# Reading a minibinder interface on an ANTAR domain protein

How can a small protein cover a helical surface where oily and aromatic side chains lie beside lysine and arginine? It must bury the nonpolar groups while leaving the charges either wet or paired. That is the problem posed by this ANTAR domain-containing protein from Geodermatophilaceae.

Target sequence: MSFAEHSLESVLQKVTDLAAGVLPGEPVISVTIVTADRPSTVAASGELARTLDEAQYANSAGPCLEAATTGRPVEVADMGAEPRWAPFPRLAAEQGCRSLLSYPLPPQELISGGLNVYARSHRPLDERTLALAGRFAAYAVVPVSNMYLYESAVARAEHLRAALDSRAVIDQAKGILMERLKLTADQAFSALAQVSMDTNTKVRDIAERFILTGELHQE

Starting binder, 67 residues: MTLDELEDYKIDLQFDLLGYDTDLALLPPGEKKKFREIYRKKMATVRELEKVMAKVRKKEAEEAAKQ

All structures and binding effects here come from computation rather than measurement. Each step mutates the running best binder and is compared with it.

## The middle of the binder's first helix

Step 1. Would Phe15Tyr set this binder back?

Prediction: Yes, binding worsens. Binder Phe15 lies against target Leu18, Arg135, Phe136 and Tyr139, with a backbone hydrogen bond to Tyr139. The tyrosine variant cannot be placed reliably, perhaps because its hydroxyl fits poorly in this largely nonpolar pocket.

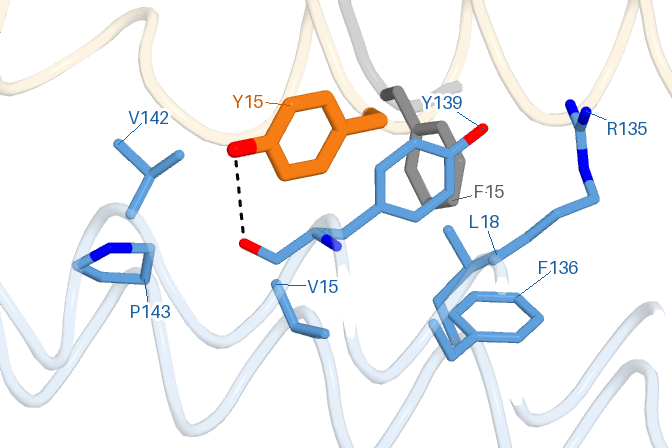
Phe15Tyr near target Arg135, Phe136 and Tyr139, with the old side chain gray, the new one orange and target residues blue. The close-ups each come from a single predicted structure, whose polar contacts are dashed; the text goes by what most predictions agree on, which may be fewer bonds.

Step 2. How does Asp8Asn/Phe15Leu/Leu18His affect the thermodynamic favourability of binding?

Prediction: It falls steeply, and no dependable pose emerges. Binder Asp8 loses the charge that pairs with target Arg128 and Arg135, position 15 loses its ring, and a polar group replaces the leucine touching target Lys14, Val15 and Tyr139. Any of these could contribute.

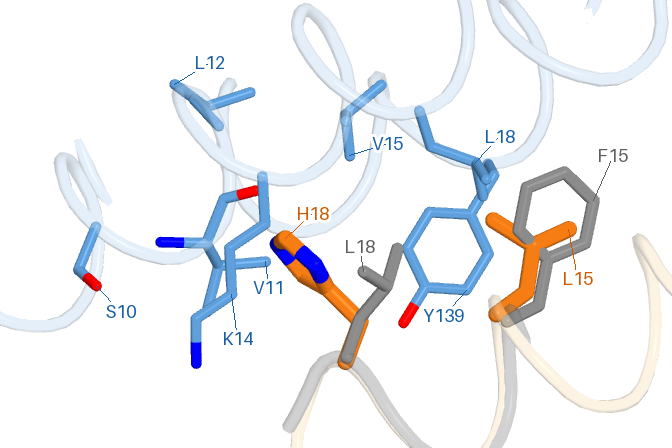
Phe15Leu and Leu18His, overlaid on the earlier pose, near target Lys14, Val15 and Tyr139.

Step 3. How would you characterise the impact of Ile11Val on the bound state?

Prediction: It is destabilised. Binder Ile11 touches target Val22 and Arg135, whereas the shorter valine reaches only Val22. Binder Asp8 also loses its salt bridge to Arg135, and Phe15 its contact with target Leu18, suggesting that isoleucine's extra carbon helps seat its neighbours.

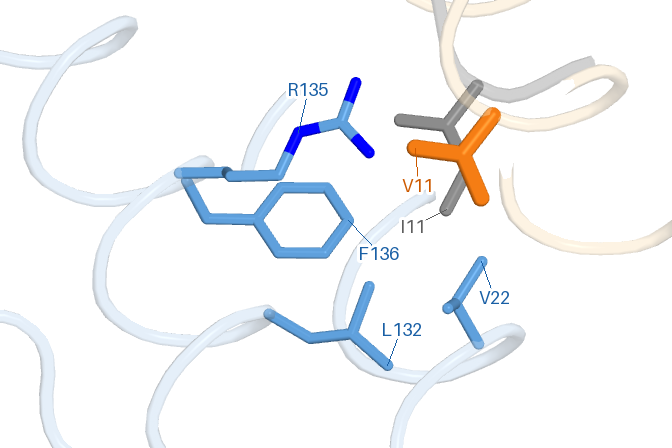
Ile11Val beside target Val22 and Arg135.

## Along both binder helices

Step 4. Would Thr22Ile/Lys32His/Arg40Glu be a move backward?

Prediction: No, a move forward, and this becomes the running best. Binder Thr22, in the first helix, only grazes target Ser7 and Val11; isoleucine nestles against Tyr139, Val142 and Pro143, a nonpolar patch that plausibly suits it. In the second helix, His32 finds target Phe3, which lysine did not, while position 40 stays out of contact.

The pose also shifts: binder Leu18 gains target Leu18 and Phe136, and binder Asp21 leans on target Lys14, while binder Asp4 and Glu7 release target Arg128. No single mutation can take the credit.

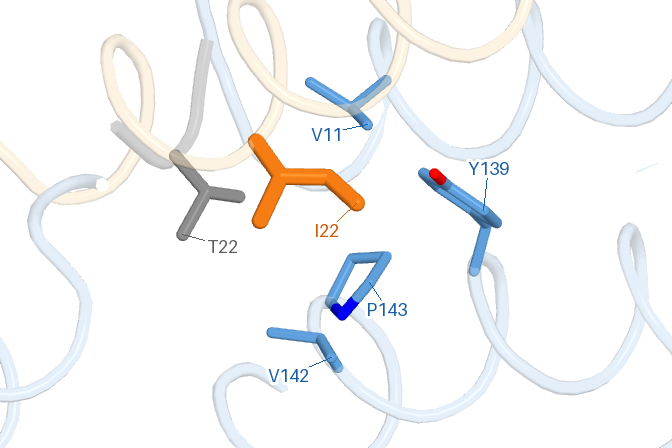
Thr22Ile near target Tyr139, Val142 and Pro143, with the old binder overlaid on the new pose.

Step 5. What does Leu24Met do to the favourability of binding?

Prediction: It goes up, and methionine joins the running best. Leucine at this first-helix position makes no lasting contact, but methionine rests on target His6. Its longer, flexible side chain probably supplies the reach.

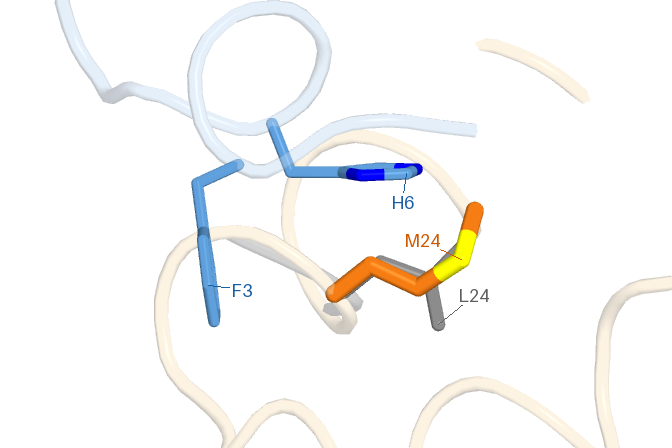
Leu24Met near target Phe3 and His6.

Step 6. How does the bound state respond to Asp4Ala/Leu17Ile/Met53Glu?

Prediction: It is stabilised, and all three mutations are carried forward. None of these positions, 4 and 17 in the first helix and 53 in the second, holds the target before or after. Binder Asp21 stops packing against target Lys14, and binder Lys42 approaches that like charge. The contacts do not explain the gain.

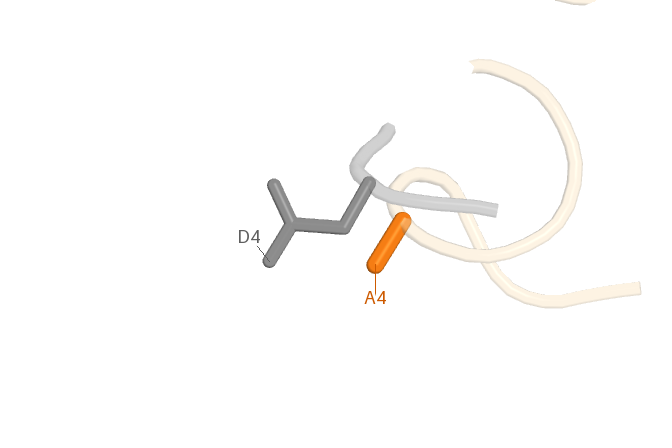
Asp4Ala, with no target residue close enough to be drawn.

## Around target Tyr139

Step 7. Would Phe15Arg/Ile22Leu/Phe35Ile cost the binder ground?

Prediction: Yes, binding worsens sharply, with no trustworthy pose. In the running best, Phe15 contacts target Arg135, Phe136 and Tyr139; Ile22 contacts Val11, Tyr139, Val142 and Pro143; and second-helix Phe35 contacts Phe3 and His6. Placing arginine beside target Arg135 may be costly, but the other mutations also reshape packing.

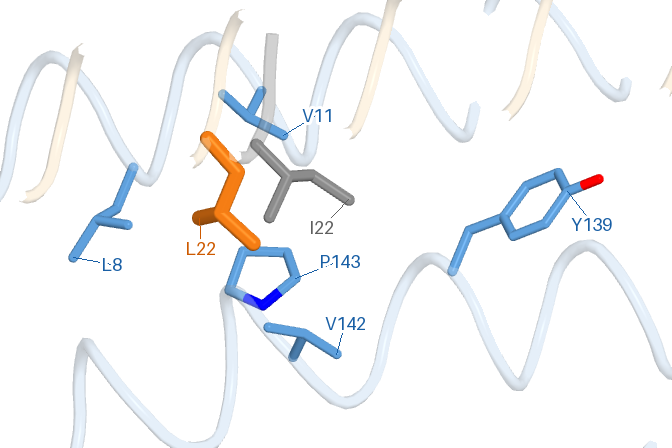
Ile22Leu among target Val11, Tyr139, Val142 and Pro143.

Step 8. How is the favourability of binding affected by Phe15Thr/Ile22Phe/Phe35Ile?

Prediction: It drops greatly, and the binder's placement is again uncertain. The same contacts are at stake. Threonine offers far less nonpolar surface than Phe15, and a ring may crowd the space Ile22 fills, though the effects cannot be separated.

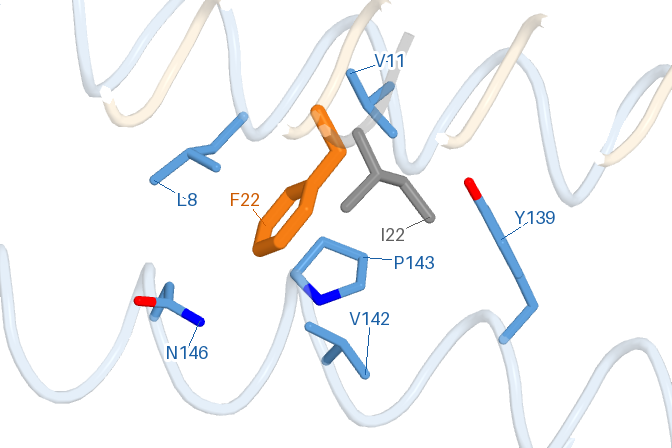
Ile22Phe near target Tyr139, Val142, Pro143 and Asn146.

Step 9. What is the impact of Gln14Phe/Phe15Gln/Ile22Trp on the bound state?

Prediction: It is strongly destabilised, without a reliable pose. Binder Gln14 normally touches target Leu18. Moving the ring from position 15 to 14 leaves a polar amide for the aromatic pocket, and tryptophan may be too bulky at 22.

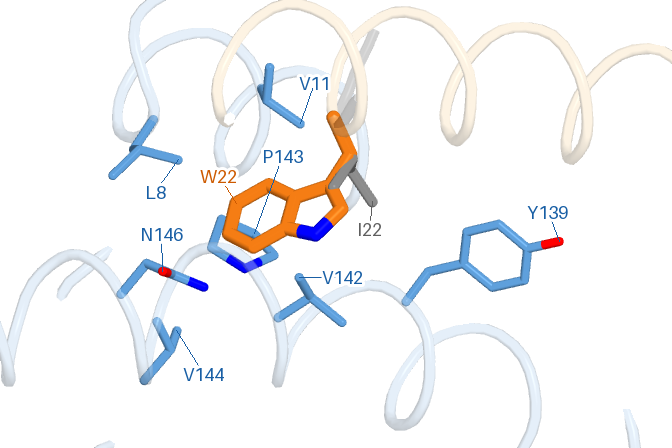
Ile22Trp, overlaid on the earlier pose, near target Val11, Tyr139 and Pro143.

## Around target Leu8 and Asn146

Step 10. Would Leu26Phe be a setback?

Prediction: Yes, binding worsens. Binder Leu26, in the first helix, touches target Leu8 and Asn146. Phenylalanine keeps these and adds Val142 and Pro143, while binder Asp21 regains packing with target Lys14. The contacts leave the loss unexplained: touching more need not mean fitting better.

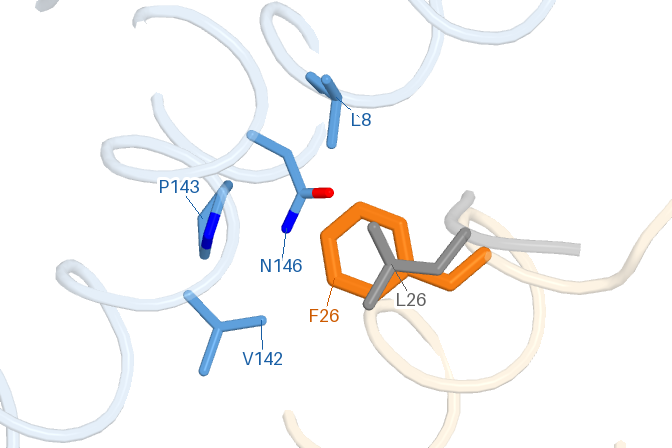
Leu26Phe beside target Leu8, Val142, Pro143 and Asn146.

Step 11. How does Asp8Glu/Leu18Thr/Leu26Ala change the favourability of binding?

Prediction: It goes down markedly. Binder Glu8 preserves the salt bridge to target Arg128. However, Thr18 keeps only Tyr139, giving up target Lys14, Val15 and Leu18, and Ala26 merely brushes Leu8 and Asn146. Lost nonpolar burial is the likely cause.

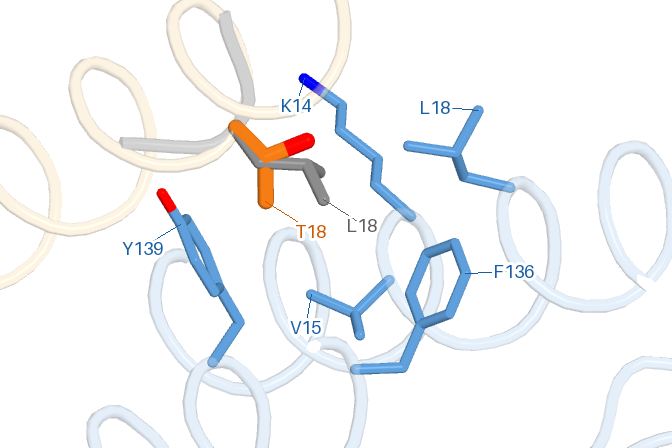
Leu18Thr near target Lys14, Val15, Leu18 and Tyr139.

Step 12. How would you describe the effect of Asp12Asn/Ala25Val/Phe35Leu on the bound state?

Prediction: It is essentially unaltered, so the running best stays. Binder Asn12 replaces a salt bridge to target Arg135 with a hydrogen bond. Val25 settles against target Ser7, Leu8 and Val11, which alanine only skims. Leu35 loses target Phe3 and His6, and binder Leu26 loses Leu8. Gains and losses may cancel.

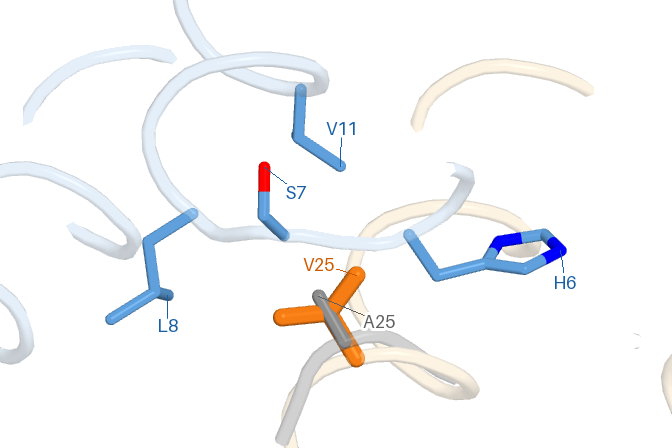
Ala25Val beside target Ser7, Leu8 and Val11.

## From target Arg135 to the amino terminus

Step 13. Would Phe15Val take the binder backward?

Prediction: Yes, binding worsens greatly. Valine still touches target Arg135, Phe136 and Tyr139, but presumably cannot fill the space between them as a broad, flat ring does. It is also less comfortable in a helix.

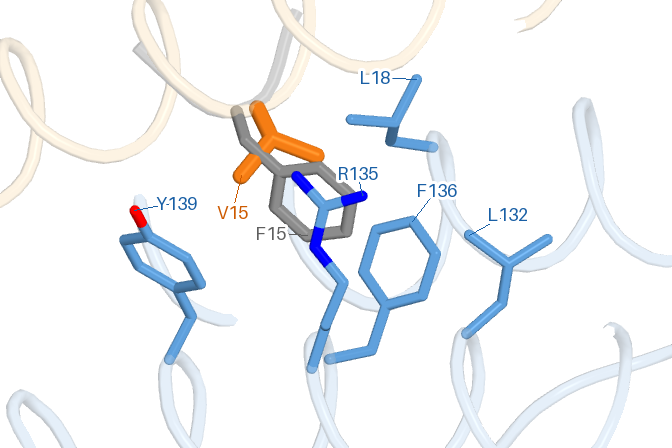
Phe15Val near target Arg135, Phe136 and Tyr139.

Step 14. What happens to the favourability of binding with Leu18Arg/Ile22Thr/Tyr39Leu?

Prediction: It falls a long way, leaving no credible pose. Arginine brings positive charge to a position facing target Lys14, threonine undoes the nonpolar substitution at 22, and the second helix loses the ring resting on target Met1. Each may play a part.

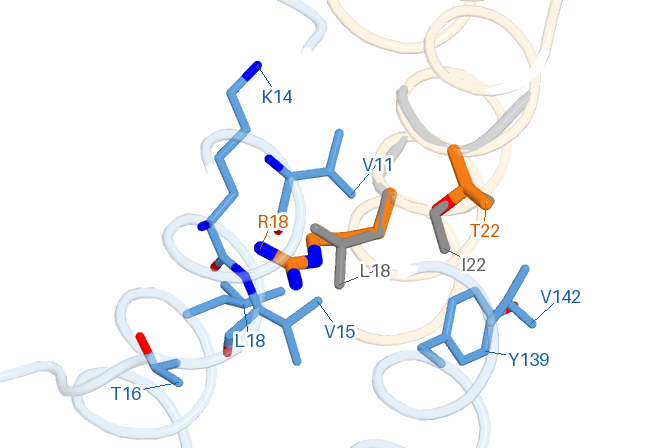
Leu18Arg and Ile22Thr, overlaid on the earlier pose, near target Lys14, Tyr139 and Val142.

Step 15. How does the bound state fare with Asp8Gly/Phe15Arg/Tyr39Leu?

Prediction: It is severely destabilised, and the pose is unresolved. Glycine removes the partner of target Arg128 and may loosen the helix. Arginine again replaces the ring beside target Arg135, and the tyrosine touching target Met1 is gone. Their separate costs are unknown.

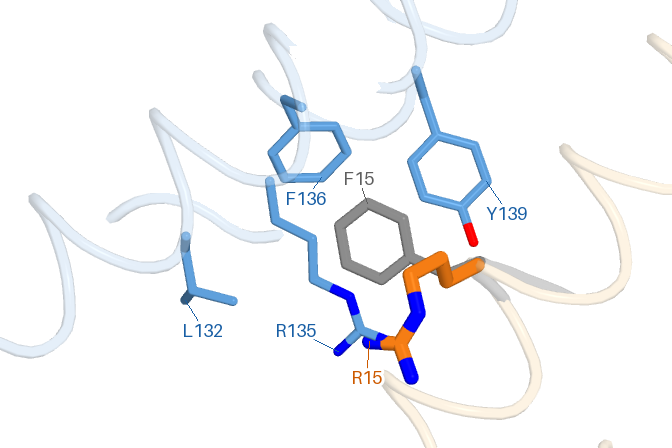
Phe15Arg, overlaid on the earlier pose, near target Arg135, Phe136 and Tyr139.

Step 16. Would Met24Ile be a move backward?

Prediction: No, more like standing still, and methionine is kept. Isoleucine loses the contact with target His6 at little apparent cost, so that contact alone probably does not explain methionine's earlier advantage over leucine.

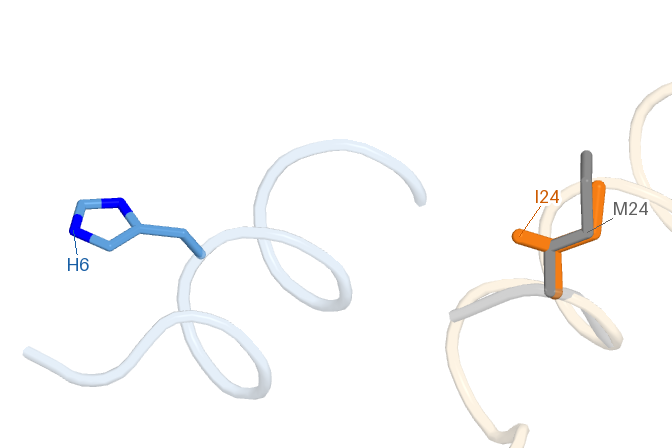
Met24Ile near target His6.

## The whole interface

The best design overall comes from step 6 and carries Asp4Ala/Leu17Ile/Thr22Ile/Leu24Met/Lys32His/Arg40Glu/Met53Glu. It is predicted to bind far better than the start, with a confidently modelled interface.

Final sequence: MTLAELEDYKIDLQFDILGYDIDMALLPPGEHKKFREIYEKKMATVRELEKVEAKVRKKEAEEAAKQ

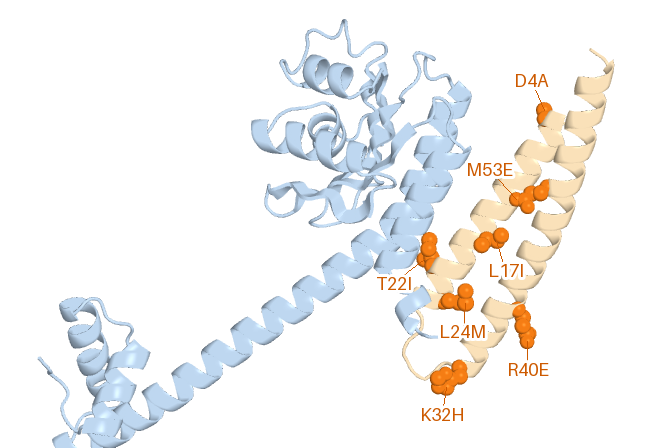
The final complex, with the target pale blue, the binder pale orange and side chains that differ from the start as orange spheres.

The predictions favour a nonpolar stripe along the binder's first helix. The clearest preference is phenylalanine at 15, against target Arg135, Phe136 and Tyr139. Isoleucine outperforms valine at 11, and leucine outperforms phenylalanine at 26. Leu18, facing target Val15 and Leu18, and Ile22, facing Val142 and Pro143, also look important, although they change only alongside other mutations.

Around this stripe, binder Asp8, Asp12 and Asp21 pair with target Arg128, Arg135 and Lys14, respectively, while binder Phe35 and Tyr39 cover the target's amino terminus. Positions 12 and 35 appear to allow some variation, and 24 accepts methionine or isoleucine. The predictions argue against shrinking the stripe's side chains, making them polar or positive, or adding bulk merely to touch more of the target.